# Design review: a minibinder for a ribonuclease PIN domain-containing protein

The binder covers a mostly helical patch on a ribonuclease PIN domain-containing protein, where leucine, methionine and alanine side chains lie alongside glutamates and neighboring loops.

Target sequence: MTGGAEGAVLDTTALLHWPLERLAGGVCCPTQLDELERLSPARRMLVEAAQIEWMNPSPAHFEAATSAAASTGDLPRLSTVDLEVLALSLGLQRPLVTDDYRLQNVAMKAGIEARSLATRGAKQQWSWVWRCTGCGKEHDVSTGAKRERDGPGPDCDVCGSPTVMKRPRR

Starting binder, 66 residues: QMEESIRFKTNLVINLSRILPRYQRKLRRLKRAGKQGTKEYKMTKYLIGVLQDYIDRLIYQLKNPQ

The predicted pose of the binder on its target:
């Protein structure tokens, strides 16, 4: 399957949402795992098992990324992790996968290919829901994950029981 | 193409199986600290279940290729 990341640098949104097969061969910064833990501990756990190459950018490439972001005016709106991801792309001369327009802008100014997350294919079989442990109602994962930055899924709005991540019934 | 899918799933099972004991040790540590009622304990227990289910599904798929 040629749907893997093929050495592209992946932002944290890709790590949150892409099927694990698609992450394989990607390049990421270890600090992104800390972001994942705050957003979705379950997802952080699964991403850690994916075949991703974890590396830190050099200080020189981080400085270059910071300078590039400053030159476009985007620097105040970018996090340190955003700059680390951009620095990896600069140092490795690899495409950057992101939907953040500010990162795309800086990447293109710096001569780096920016790719959007919007692709599909066989990866859709990795869709998940929060399923209530009490009554079985299913809830959208993206809603629960964003609200429970470092905990389980949302409590069920019908019976109040905790939810767990499961595949949709089909 | 089939070989790549099998290799990917096999590596994923191996990686998940190395991660699972780490969470099991964390759960035991939290239990010894009397933290069974905390959000951290409940999340750790949930994550262990997720890992076990996912490993089982991958092993099933490896035994029953499509």

At the start, the binder's first helix lies against target L20, E21, A24, M45, E48 and A49, while its second reaches target P41, A42, M45 and L46, among others. Each mutant is built on the template, meaning the best design so far, and compared with it. All structures and effects on binding are computed, so they are plausible estimates from a prediction model and not measurements.

## 1. Y23->F

Predicted affinity decreases with Y23->F. In the template, Y23 on the first helix rests against target M45, whereas the mutant cannot be placed reliably. Phenylalanine keeps the ring and lacks only the hydroxyl, which suggests that the polar tip is useful, although no specific partner for it is evident.

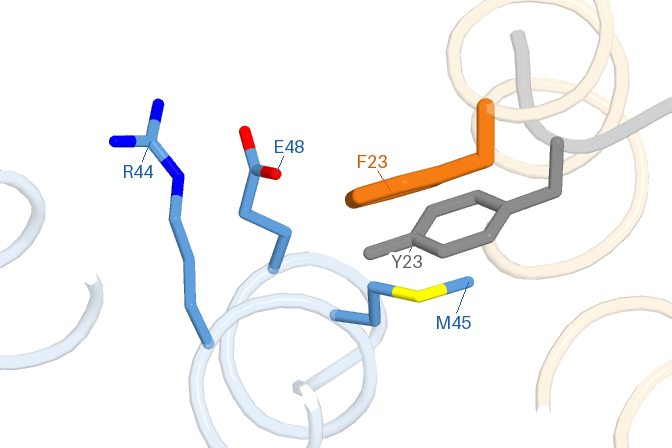
Y23->F near target R44, M45 and E48, with the old side chain in gray, the new one in orange and target residues in blue. In every panel, a dashed line is a polar contact in that particular model; the description keeps to bonds found in a majority of the models.

## 2. M43->N

M43->N is predicted to diminish binding. Binder M43, on the second helix, lies against target P41, and with asparagine the model finds no dependable arrangement. A shorter, polar side chain is probably a poorer match for the nonpolar proline ring.

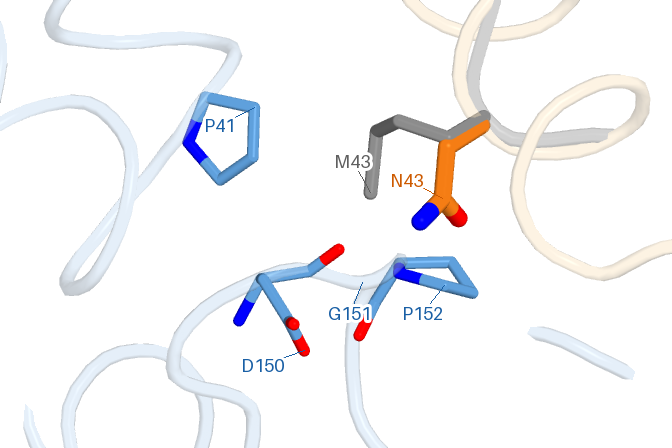
M43->N overlaid on the template's pose, beside target P41, D150, G151 and P152.

## 3. F8->Y + Y54->D

With F8->Y + Y54->D, computed binding goes down sharply. On the first helix, F8 contacts target L20, E21 and A24; on the second, Y54 covers target L20, L46 and W128. The mutant's placement is uncertain. Putting a short, charged aspartate against that hydrophobic surface looks costly, but its effect cannot be separated from that of the hydroxyl added at position 8.

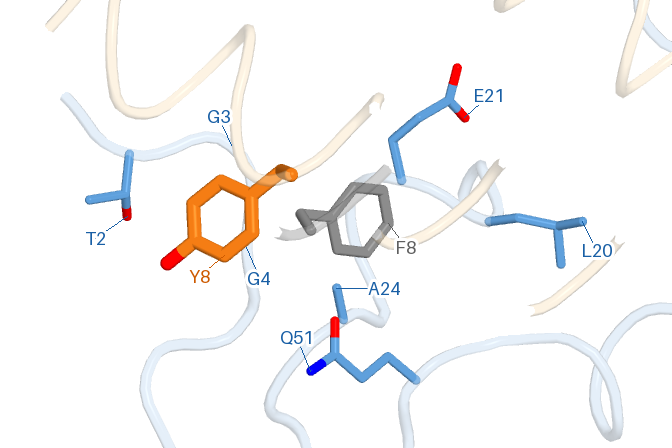
F8->Y among target G3, L20, E21, A24 and Q51.

## 4. L47->D + L51->Y

The mutant carrying L47->D + L51->Y is less likely to bind, by the model. Both second-helix leucines touch target M45, and L47 also meets target P41 and A42. No trustworthy complex emerges after the change. Burying a charge or crowding in a larger ring could each disturb this nonpolar fit.

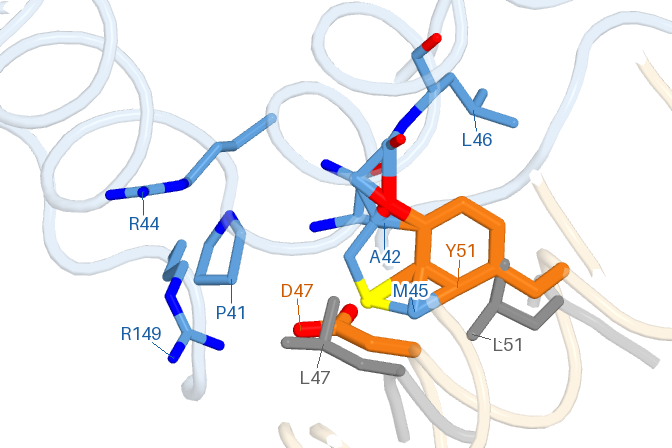
L47->D + L51->Y with target P41, A42, M45 and L46.

## 5. N15->F

N15->F is predicted to be very damaging. Binder N15, on the first helix, sits against target A49 and forms a hydrogen bond to its backbone. Phenylalanine cannot make that bond, and the mutant has no well-defined position on the target. The site seems to call for a compact polar group and may lack room for a ring.

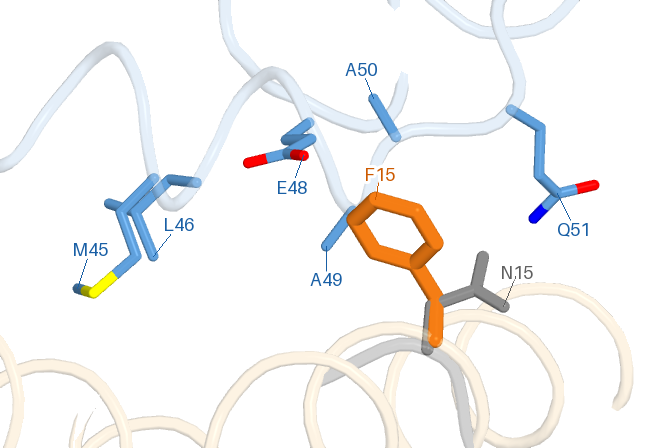
N15->F overlaid on the template's pose, near target E48, A49, A50 and Q51.

## 6. I19->L

I19->L is predicted to boost binding greatly, and this mutant becomes the template. On the first helix, I19 sits against target E48 and A49, while L19 meets target M45. The binder also shifts, and its L47 loses contact with target P41. Leucine is the same size as isoleucine but branches farther from the backbone, which may suit both the helix and the reach toward the target's methionine.

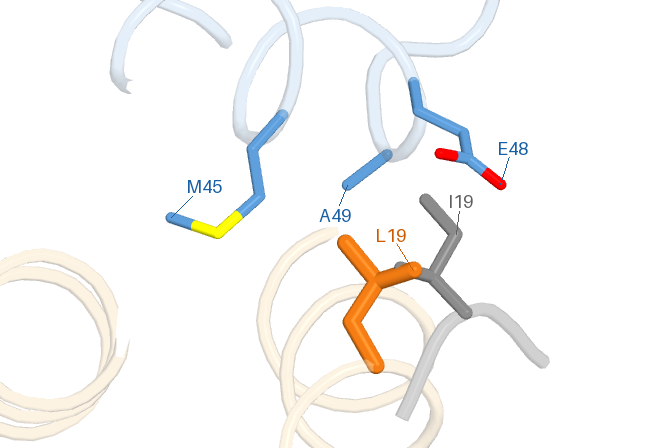
I19->L beside target M45, E48 and A49.

## 7. M43->T

For M43->T, predicted affinity decreases steeply. In the current template M43 has no consistent partner on the target, and threonine finds none either. The binder moves, its N11 gaining a hydrogen bond to target Q51 and its L12 parting from target E21. These contacts do not readily explain so large a loss, though threonine's lower preference for helices may contribute.

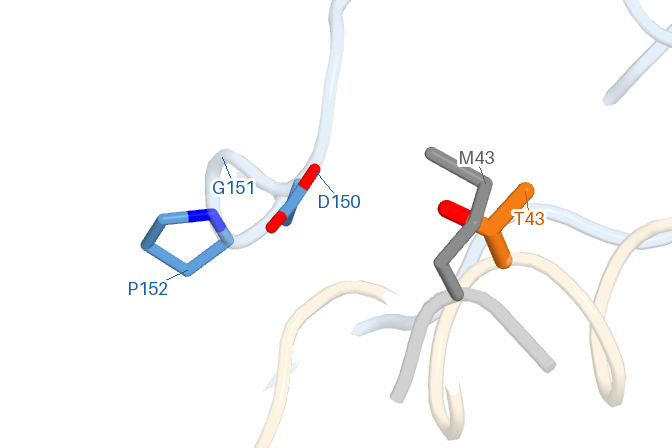
M43->T near target D150, G151 and P152.

## 8. Q61->N

Q61->N leaves computed binding about level, so the template keeps its glutamine. Binder Q61, late in the second helix, only grazes target E21, and the shorter asparagine makes no lasting contact. Although the binder shifts, this marginal interaction appears to matter little.

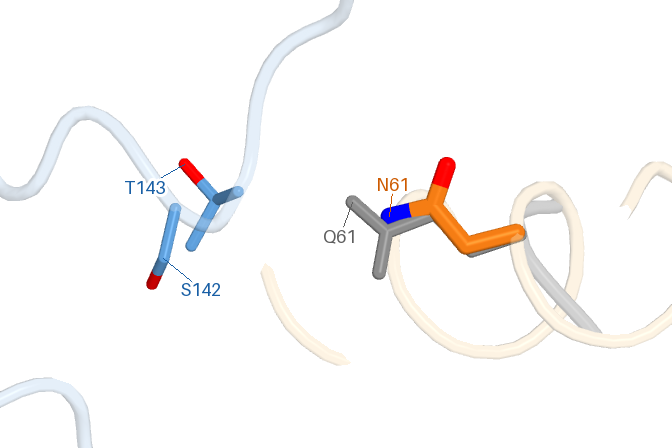
Q61->N near target S142 and T143, with the template overlaid on the mutant's pose.

## 9. F8->W

F8->W is predicted to be tolerated, with no real gain, and is not carried forward. Binder F8 now rests on target G3 and A24; tryptophan keeps A24 and reaches target Q51 in place of G3. The larger ring seems to trade one contact for another of similar worth.

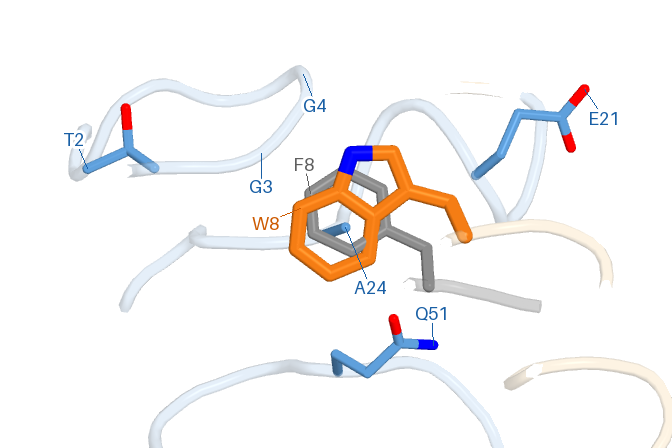
F8->W among target G3, E21, A24 and Q51.

## 10. E4->R

With E4->R, predicted affinity is essentially unchanged, and the template stands. Binder E4, early in the first helix, brushes target G3, while arginine lies against target M1. Since the charge can be reversed, its sign is probably unimportant here.

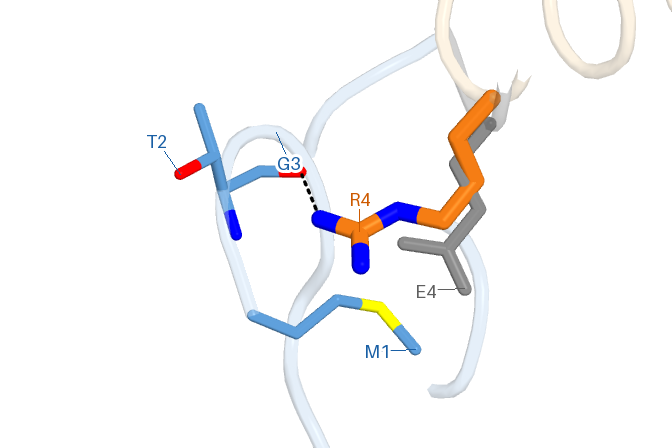
E4->R beside target M1, T2 and G3.

## 11. Y46->I

Y46->I is predicted to diminish binding severely. From the second helix, Y46 spans target A42, P152 and V164, but the isoleucine mutant cannot be positioned with any certainty. A shorter, branched side chain presumably fails to bridge these separate stretches of the target as the long aromatic one does.

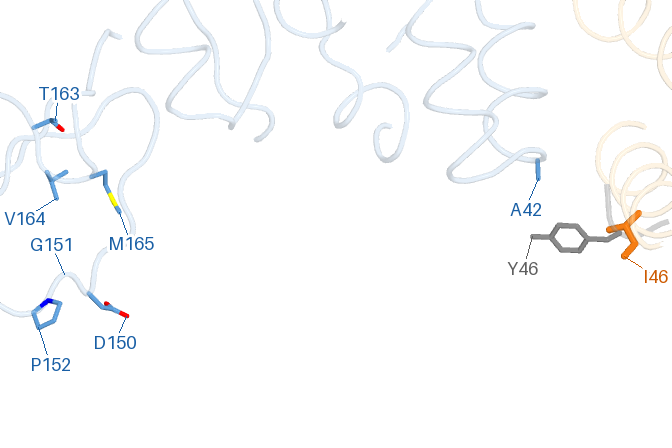
Y46->I with target A42, G151, P152 and V164.

## 12. E4->L

E4->L makes the design much less likely to bind, by the model. The glutamate's faint contact with target G3 does not account for this, and the mutant yields no reliable structure of the complex. Given that arginine is tolerated, the position may need a charged, water-friendly side chain of either sign.

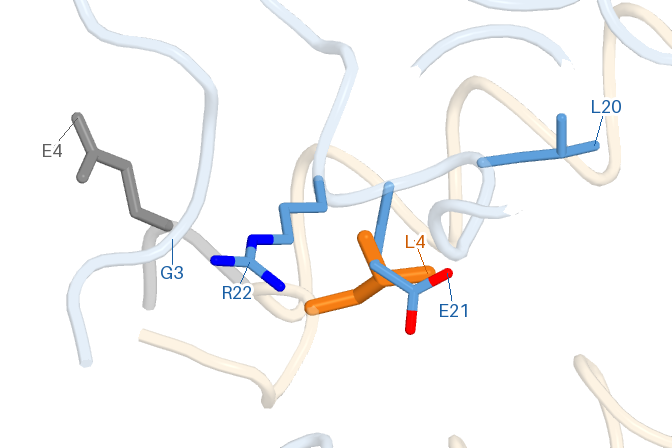
E4->L overlaid on the template's pose, near target G3, L20, E21 and R22.

## 13. L19->E + L47->I

After L19->E + L47->I, computed binding goes down a long way. Binder L19 and L47 approach target M45 from different helices, with L47 also touching target A42. Where the mutant sits is unresolved. Glutamate would bring a negative charge to a nonpolar spot near target E48, and isoleucine would alter the shape of the second helix's face; either or both could be responsible.

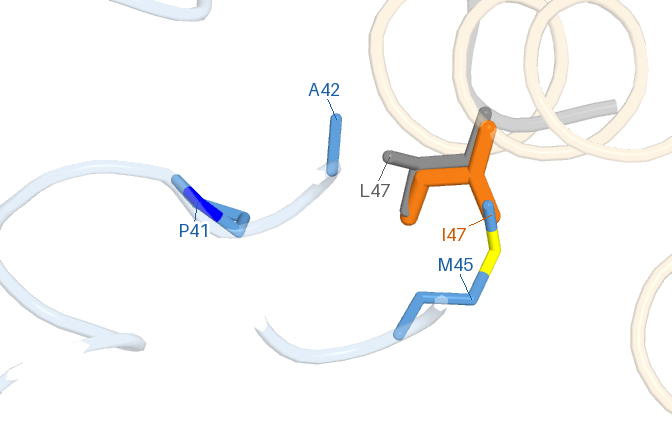
L47->I overlaid on the template's pose, beside target P41, A42 and M45.

## 14. M43->H

M43->H is predicted to be damaging. Histidine reaches target P41, where the template's methionine has no stable contact, and binder N11 gains a hydrogen bond to target Q51. However, binder V50 comes away from target A42. The added contacts apparently do not make up for what is lost, perhaps because methionine better supports the second helix and its seating.

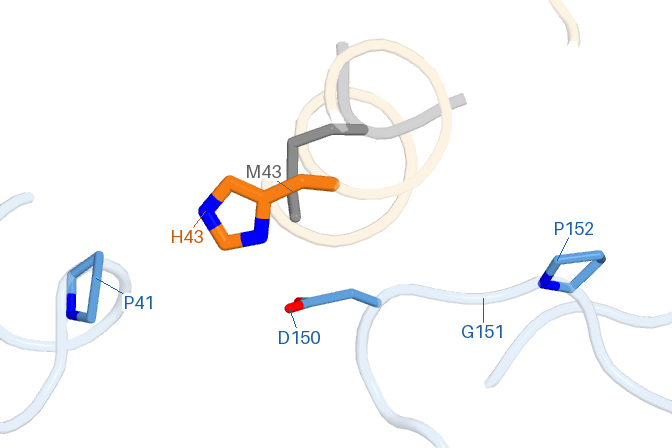
M43->H beside target P41, D150, G151 and P152.

## 15. F8->I

With F8->I, predicted affinity increases, and the substitution joins L19 in the template. Phenylalanine contacts target G3 and A24, whereas isoleucine lies against target E21 and A24. As tryptophan brings no benefit, fit seems to count for more than bulk: a compact aliphatic group may settle more closely against this part of the target.

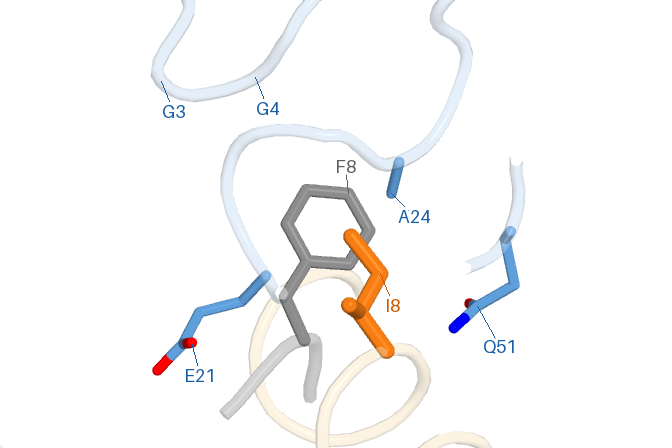
F8->I among target G3, E21, A24 and Q51.

## 16. L12->R + L58->T

The pair L12->R + L58->T is predicted to be highly damaging. On the first helix, L12 nestles among target L20, E21 and A49; on the second, L58 just skims target E21. The model cannot settle on a placement for the mutant. Arginine may be too long and charged for the leucine's site, despite the nearby glutamate, but threonine could also weaken the second helix.

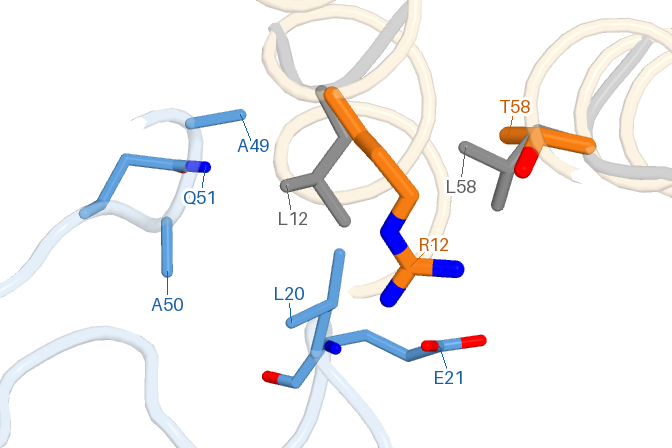
L12->R + L58->T overlaid on the template's pose, with target L20, E21 and A49.

## 17. Q1->S + L58->Y

Q1->S + L58->Y is predicted to be advantageous, and both substitutions are kept. At the binder's N-terminus, Q1 has no regular partner, while S1 lightly touches target M1 and T2. Y58 replaces leucine's glancing contact with target E21 by lying against it and forming a hydrogen bond. Elsewhere, binder N11 meets target Q51, and binder Y54 loses a hydrogen bond to the backbone of target L20. The new tyrosine's reach and hydroxyl offer a plausible explanation, but neither substitution is tested alone.

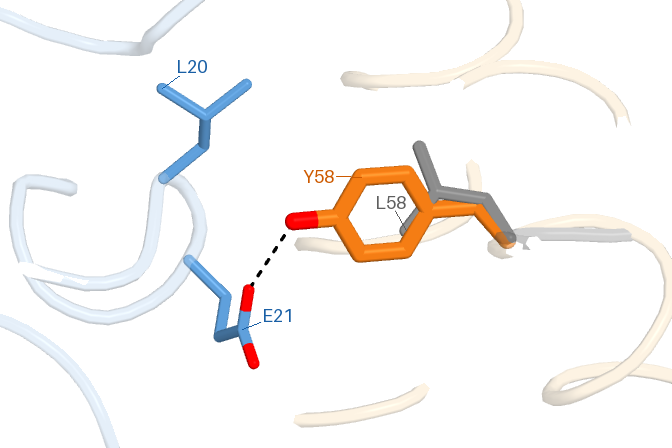
L58->Y beside target L20 and E21, with the template overlaid on the mutant's pose.

## The best design and what the target wants

The best design in the series carries Q1->S + F8->I + I19->L + L58->Y. Its predicted binding is far stronger than that of the starting binder, and its interface is modelled with confidence.

Final sequence: SMEESIRIKTNLVINLSRLLPRYQRKLRRLKRAGKQGTKEYKMTKYLIGVLQDYIDRYIYQLKNPQ

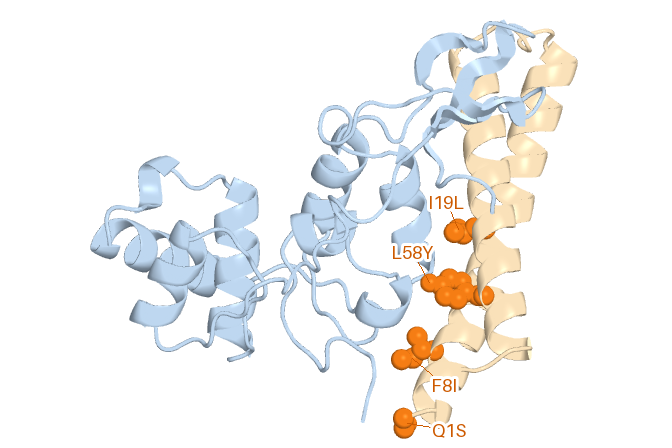
The whole final complex, with the target in pale blue, the binder in pale orange and the side chains that differ from the start as orange spheres.

The predictions favor two helices that surround target M45 with largely nonpolar side chains: binder L19, Y23, L47, V50 and L51. Leucine is strongly preferred to isoleucine at position 19, and tyrosine is preferred to phenylalanine at 23. Binder L12, L16 and Y54 extend this hydrophobic face over target L20, L46 and A49, while isoleucine does better than the aromatic rings tried at position 8, next to target A24.

Polar groups serve where they have a defined partner. In the final model, binder N15 bonds to the backbone of target A49, binder R22 forms a salt bridge with target E48, and binder Y58 bonds to target E21. Of these, only position 15 is tested by itself. The predictions also favor keeping binder M43, whose contact with target P41 comes and goes, and binder Y46, although it is not among the main contacts of the final complex.

By the model, the choices to avoid are phenylalanine at 15, leucine at 4, isoleucine at 46, and asparagine, threonine or histidine at 43. Charges at 12, 19, 47 and 54 also look unfavorable, though that evidence comes only from paired substitutions. There is more freedom at the edges, where arginine at 4 and asparagine at 61 are predicted to be tolerated.